Student: The target is a ketosteroid isomerase-like protein from the Terrabacteria group.

Target sequence: MAATGPNLIEEFAKYFNSGDLDGLVSLYEGGAAFIPEPGTVLTDAAGLRAALQAFLDTKGTASIVSTTETVNGDLALTHSHWRIDIPGGGVLEHTSAEVTRRQADGTWRYVIDNPFGGAVLG

Starting nanobody sequence: QVQLVESGGGLVQAGGSLRLSCAASGFTLSDYNVAWFRRAPGKEREFVAAIDRLLRLTYYADSVKGRFTISRDHAKNTVSLQMNSLRPEDTAVYYCAAADNWIRALIAGGKKKYWGQGTRVTVSA

Predicted complex (target, then binder):
């Protein structure tokens, strides 16, 4: 069932919390746009991998507070209120915006992932 | 030389206010994401507040939300931390750090950062 769902944030949190960079990367289409911070758009595989590693370097524990999704055919727009509890007492918390696409095998992958999408919308 | 220098620390009574400043020399601070960290006696360094280089994101530790405000002064090449309603548990050495990657700015340690030497804040009962 989860393999056919357009909202990938629980799979993301699972891979994040296990330190699984390859798992995280597997959630993205080739050429997907990743926005690791406002003003930066990465579309290359090496850039995506490095940016996701920076999130893992927090050694934090991710949790998902709430999500919404809107599906139109093979595309979905999702928003996730996420939280990372970082050792040393820091908390990184924000609302994302993601676009996912249904693949030929029926699974979904990120096409656009902006972990800070609320800042852009705000 | 490239430096970050904190200032504005001191002794203040509970309920009082202080304004810390983080000044950069040898580089343009507005090109960097900036965070404040603190280390209380006997404790590990902990995150306090951060501001990104494009002024679109600010983050605060839960323990300081509503009391502390991080801001930039581009003309002075500084970042400030306004600390209001201070409590004895805010007693610590406060450090600023600058990083060109937002997530790395939020981590208490790590490479590819500039760190200040720290400024001591003591809040008496």
């Amino acid at each position: 069932m989860a393999a056919t769902g357009p909202n990938l944030i629980e799979e993301f949190a699972k891979y994040f919390n296990s330190g699984d960079l390859d798992g995280l990367v597997s959630l993205y289409e080739g050429g997907a746009a990743f926005i690791p911070e406002p003003g930066t758009v990465l579309t290359d595989a090496a850039g995506l991998r490095a940016a996701l590693q920076a999130f893992l370097d927090t050694k934090g524990t991710a949790s998902i507070v709430s999500t919404t999704e809107t599906v139109n055919g093979d595309l979905a727009l999702t928003h996730s209120h996420w939280r990372i509890d970082i050792p040393g007492g820091g908390v990184l918390e924000h609302t994302s915006a993601e676009v996912t696409r249904r693949q030929a095998d029926g699974t979904w992958r990120y096409v656009i992932d902006n972990p800070f999408g609320g800042a852009v919308l705000g | 030389q490239v430096q970050l220098v904190e200032s504005g620390g001191g002794l203040v009574q509970a309920g009082g206010s202080l304004r810390l400043s983080c000044a950069a020399s040898g580089f343009t601070l507005s090109d960097y994401n900036v965070a404040w960290f603190r280390r209380a006696p006997g404790k590990e360094r902990e995150f306090v507040a951060a501001i990104d280089r494009l002024l679109r994101l600010t983050y605060y530790a839960d323990s300081v939300k509503g009391r502390f405000t991080i801001s930039r002064d581009h003309a002075k090449n500084t970042v400030s931390l306004q600390m209001n309603s201070l409590r004895p548990e805010d007693t610590a050495v406060y450090y600023c750090a600058a990083a060109d990657n937002w997530i790395r700015a939020l981590i208490a340690g790590g490479k590819k950062k500039y760190w200040g030497q720290g400024t001591r804040v003591t809040v008496s009962a």

All structures and binding effects here are computed predictions, not experimental measurements.

What does I103M, in the binder's CDR3, do?

Tutor: Its predicted effect is strongly positive. I103 rests against the target's helical residues A54 and F55. Methionine keeps both and also reaches target T58 and L92, so its longer, flexible chain seems to fill this largely nonpolar space better. This mutant becomes the template, the running best on which mutations are made.

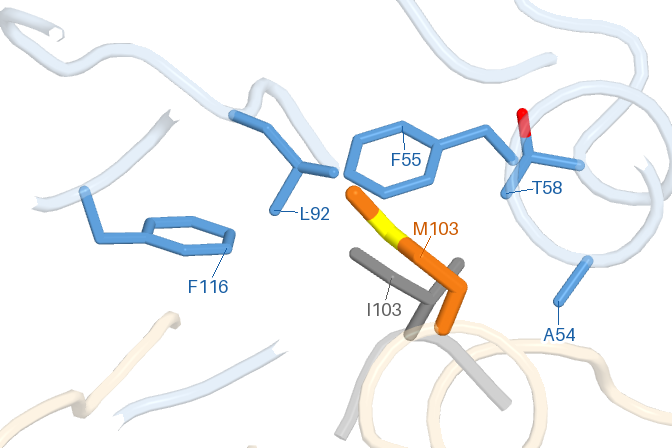
I103M beside target A54, F55, T58 and L92, with the old side chain gray, the new one orange and target residues blue. These views use one predicted model apiece and draw its polar contacts as dashes; a bond that most other predictions lack is treated as absent in the text.

Student: What about L54Y in CDR2?

Tutor: The predicted effect is negative. The binder's L54 lies against target P38. Tyrosine touches both P38 and G39, and binder Y59 gains hydrogen bonds to the target backbone at V91 and L92. These added contacts don't explain the decline. The template keeps leucine.

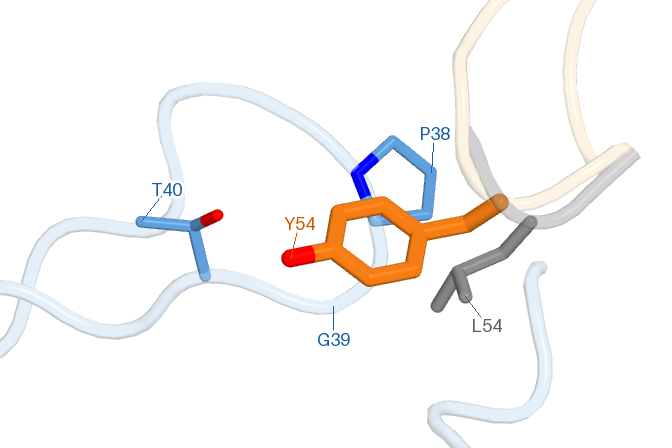
L54Y with target P38, G39 and T40.

Student: How does W102N in CDR3 fare?

Tutor: It has a strongly negative predicted effect. The binder's W102 packs against target E37 and F116, while its backbone hydrogen-bonds to E37. The mutant cannot be placed reliably on the target. Small, polar asparagine probably cannot replace the broad surface of the indole ring.

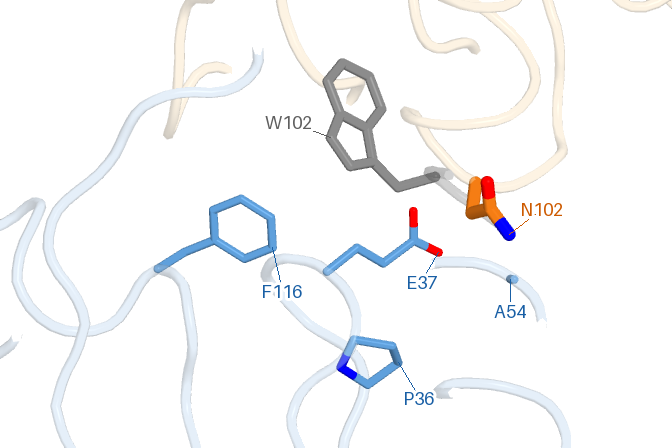
W102N near target P36, E37, A54 and F116.

Student: And R53E in CDR2?

Tutor: The prediction is strongly negative. The binder's R53 forms a salt bridge with target E37 and a hydrogen bond to T40, whereas the mutant has no dependable binding pose. Glutamate would put a negative charge beside another, likely turning attraction into repulsion.

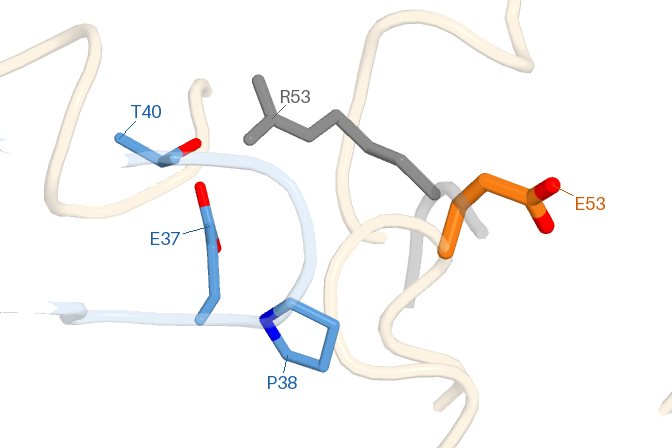
R53E laid onto the template's pose, with target E37, P38 and T40.

Student: What happens with Y59Q, also in CDR2?

Tutor: The predicted effect is neutral. Like tyrosine, glutamine leans on target L92, and it adds a hydrogen bond to the backbone of V91. The aromatic ring appears dispensable in this template, but the exchange brings no clear advantage, so Y59 stays.

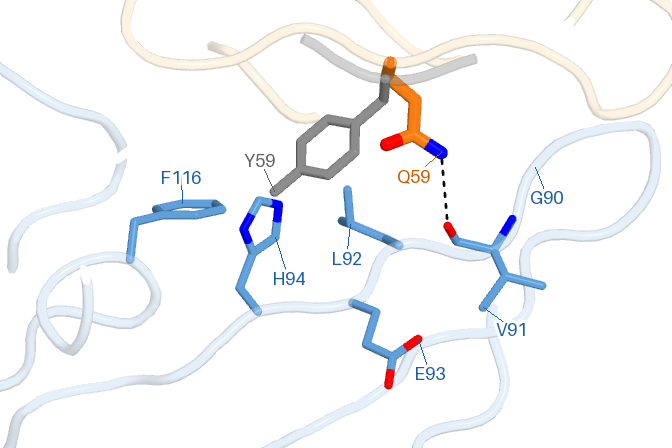
Y59Q alongside target G90 through H94 and F116.

Student: What does L106W do in CDR3?

Tutor: Its predicted effect is large and negative. Leucine only grazes target L92, while tryptophan packs against I86 and L92. Binder R104 also gains contact with target A54 and a salt bridge to D57, but binder M103 loses target T58. The bulky ring may disturb the neighboring fit at a cost that outweighs those gains.

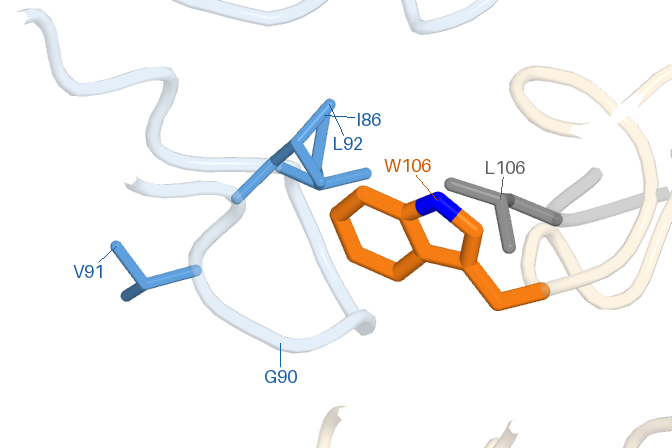
L106W with target I86, G90, V91 and L92.

Student: How about D52L in CDR2?

Tutor: The effect is predicted to be strongly negative. The binder's D52 hardly meets target P38, yet with leucine no convincing pose emerges. So faint a contact cannot account for this. Aspartate might support the loop's shape through polar interactions that leucine cannot make.

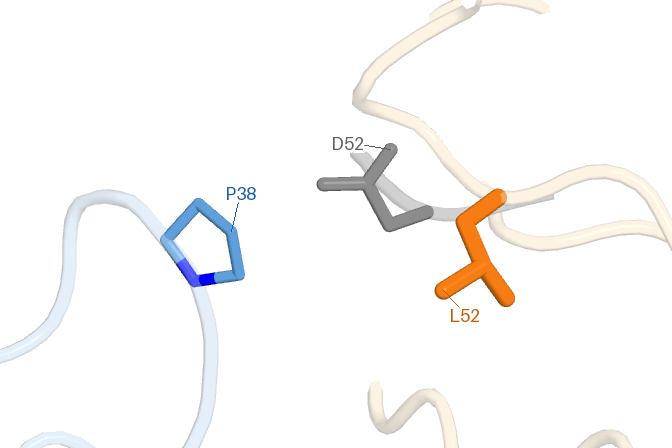
D52L near target P38.

Student: And L55G in the same loop?

Tutor: Here the predicted effect is positive. Neither leucine nor glycine keeps a stable contact with the target, so the interface offers no direct explanation. Glycine permits backbone angles that other residues disfavor, which could ease the turn of CDR2. The template now carries L55G along with I103M.

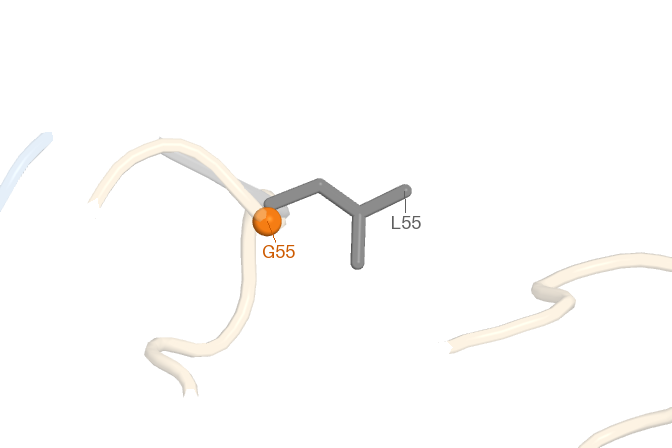
L55G, with no target residue close enough to be drawn.

Student: What does L54Y do on this template?

Tutor: It comes out strongly negative in the prediction. As before, leucine contacts target P38 and tyrosine extends to G39 as well. With either leucine or glycine at binder position 55, tyrosine does worse at 54, suggesting that its large ring suits this target loop poorly.

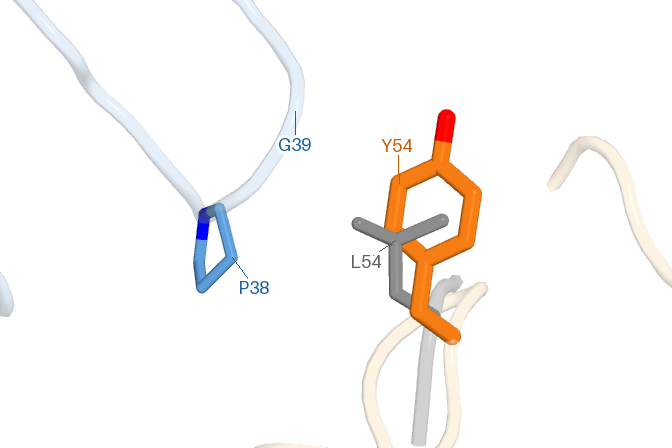
L54Y beside target P38 and G39.

Student: What about I107V in CDR3?

Tutor: The predicted effect is essentially neutral. Isoleucine touches target D57 and T58, while valine, one carbon smaller, retains only T58. Elsewhere, binder R56 gains target G122 and binder Y59 loses target V91. A smaller branched side chain seems tolerable here, though the template keeps I107.

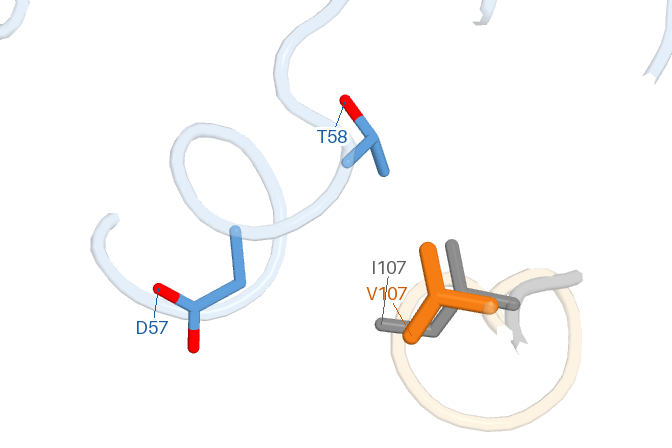
I107V with target D57 and T58.

Student: How does N101M in CDR3 turn out?

Tutor: This mutation has a positive predicted effect. Asparagine merely brushes target P36, E37 and A54, whereas methionine settles against A50 and A51 on the target helix. Their methyl groups plausibly suit a flexible, nonpolar partner. Binder L54 also gains target G122, while binder Y59 loses target V91. N101M joins the template.

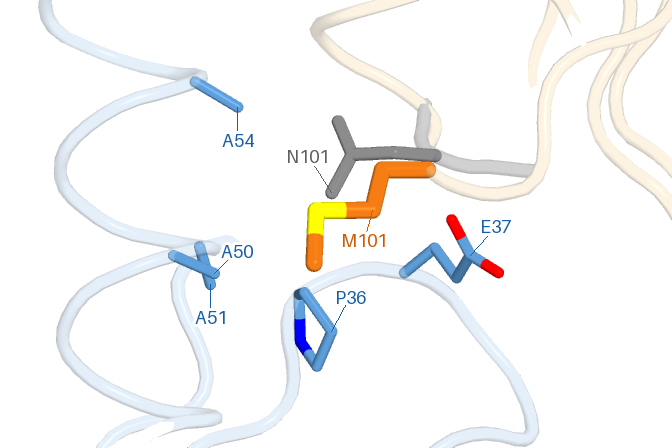
N101M among target P36, E37, A50, A51 and A54.

Student: And W102M, next door?

Tutor: The predicted effect is negative. Methionine preserves the backbone hydrogen bond and packing with target E37 but loses F116. Binder Y59 trades target I86 and G90 for H94, binder F47 gains target G90, and binder L54 loses target G122. Together with W102N, this suggests that the position needs a side chain broad enough to span E37 and F116, so tryptophan stays.

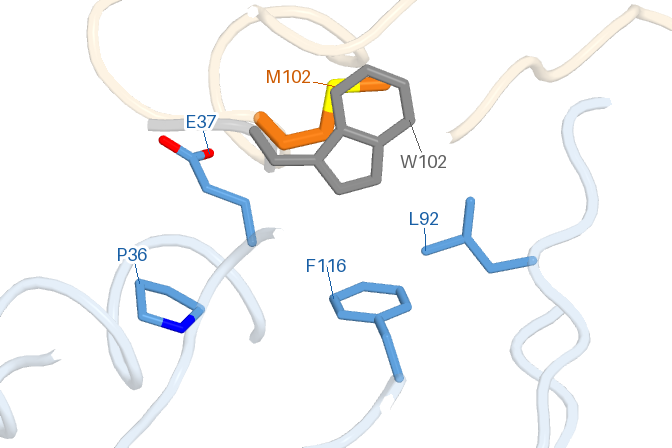
W102M with target P36, E37, L92 and F116.

Student: What does D100K do in CDR3?

Tutor: It is about neutral in the prediction. Both aspartate and lysine make only glancing contact with target E37, which may be why reversing the charge matters little. Binder R104 picks up target A54 and a salt bridge to D57, while binder L54 loses target G122. The template is unchanged.

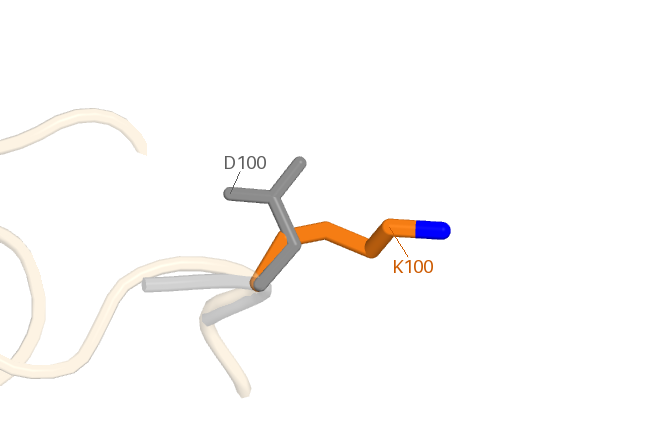
D100K, with no target residue near enough to be drawn.

Student: How about R104G in that loop?

Tutor: A strongly negative effect is predicted. Arginine only skims target A50 and A54. With glycine the binder shifts, leaving this position in faint contact with target T58, I86 and L92. CDR2 contacts change too: L57 gains target H94 and L121, and Y59 hydrogen-bonds to H94, but L54, R56 and Y59 lose target G122, P38 and I86, respectively. Glycine may loosen a CDR3 shape that positions the whole binder.

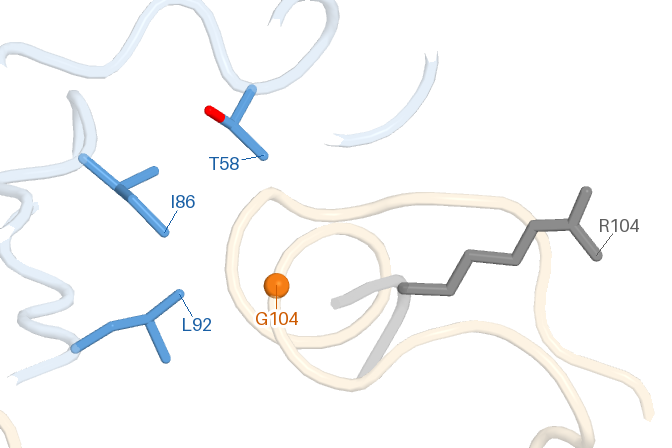
R104G with the old binder laid onto the new pose, beside target T58, I86 and L92.

Student: What happens with R56F in CDR2?

Tutor: The predicted effect is strongly negative. The binder's R56 lies against target P38 and L121 and hydrogen-bonds to the L121 backbone. The mutant's placement is too uncertain to assign contacts. Phenylalanine offers nonpolar surface, but it lacks arginine's flexibility and side-chain hydrogen-bond donors, which probably matter here.

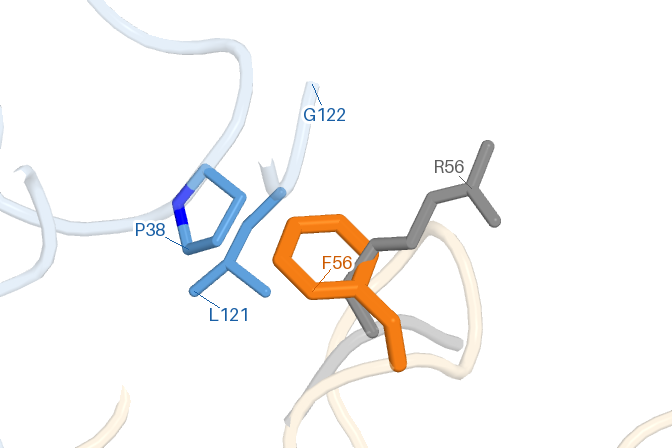
R56F laid onto the template's pose, with target P38, L121 and G122.

Student: And L54V in CDR2?

Tutor: That mutant shows a negative predicted effect. Leucine packs against target P38 and G122, while the shorter valine scarcely reaches P38. Two hydrogen bonds also disappear, from binder N33 to target E37 and between the backbones of binder D62 and target G89. Since tyrosine also does worse, leucine seems to offer a suitable size and shape between the two.

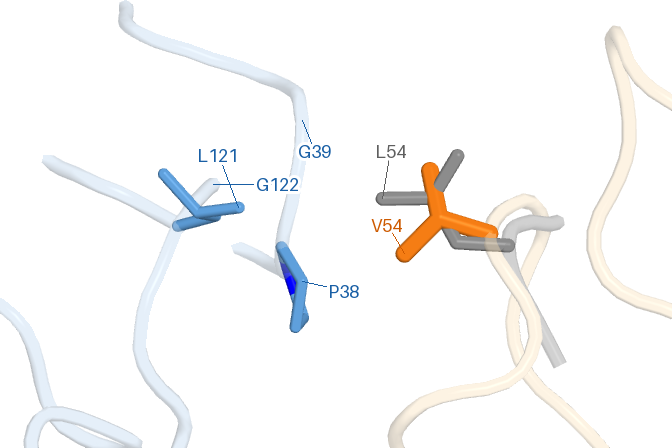
L54V near target P38, G39, L121 and G122.

Student: What does L57V do in the same loop?

Tutor: Its predicted effect is strongly negative. The binder's L57 bridges target P38 and F116, but valine holds only P38. Binder L54 also loses target G122, and binder R56 loses target P38. Leucine's extra reach probably helps seat the loop across both target segments.

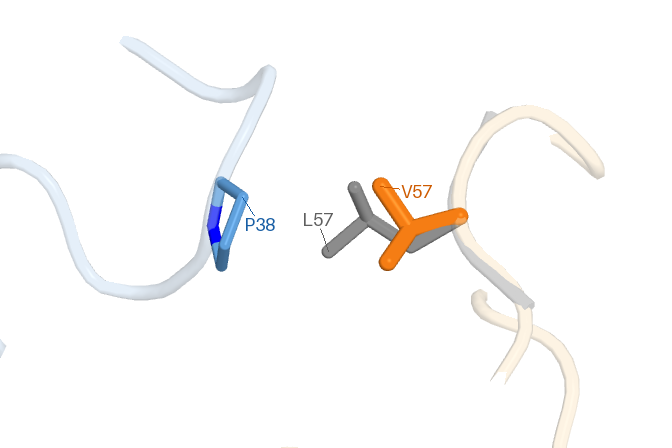
L57V with the old binder laid onto the new pose, beside target P38.

Student: Which design ranks best overall?

Tutor: The template carrying L55G, N101M and I103M. Their combined predicted effect is strongly positive relative to the start, and the interface is modelled with confidence.

Final sequence: QVQLVESGGGLVQAGGSLRLSCAASGFTLSDYNVAWFRRAPGKEREFVAAIDRLGRLTYYADSVKGRFTISRDHAKNTVSLQMNSLRPEDTAVYYCAAADMWMRALIAGGKKKYWGQGTRVTVSA

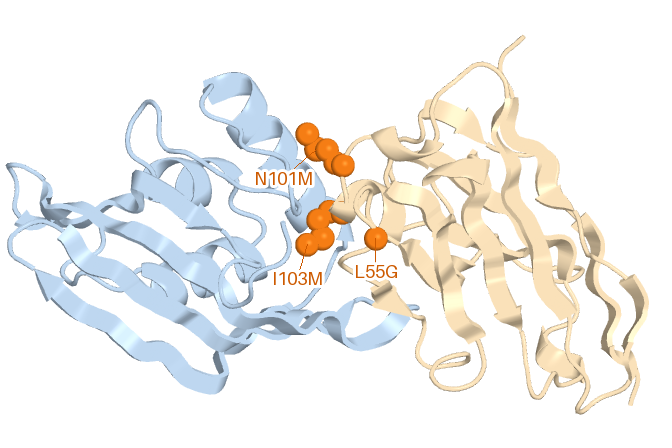
The whole final complex, with the target pale blue, the binder pale orange and side chains that differ from the start as orange spheres.

Student: So what does this target want from a binder?

Tutor: The predictions favor flexible, nonpolar CDR3 side chains along the target's helical surface: M101 against A50 and A51, and M103 among A54, F55, T58 and the nearby strand residue L92. Binder position 107, beside target T58, accepts isoleucine or valine.

Around target E37, P38 and F116, they favor a positive charge at binder position 53 to pair with E37, and a broad tryptophan at 102 to span E37 and F116. Leucines at binder positions 54 and 57 cover target P38, while arginine at 56 adds packing and a hydrogen bond to the target's L121 backbone. Binder N33 and D62 supply further hydrogen bonds, and Y59 lies along the target strands, although glutamine does about as well where it is tried. Away from direct contact, glycine is preferred to leucine at binder position 55.

On the binder, the predictions disfavor reversing the charge at 53, shortening 54, 57 or 102, and introducing aromatic bulk at 54, 56 or 106. They also favor keeping D52 and R104, even though both hardly touch the target. Extra contacts alone are a poor guide, since a mutant can gain several and still have weaker predicted binding.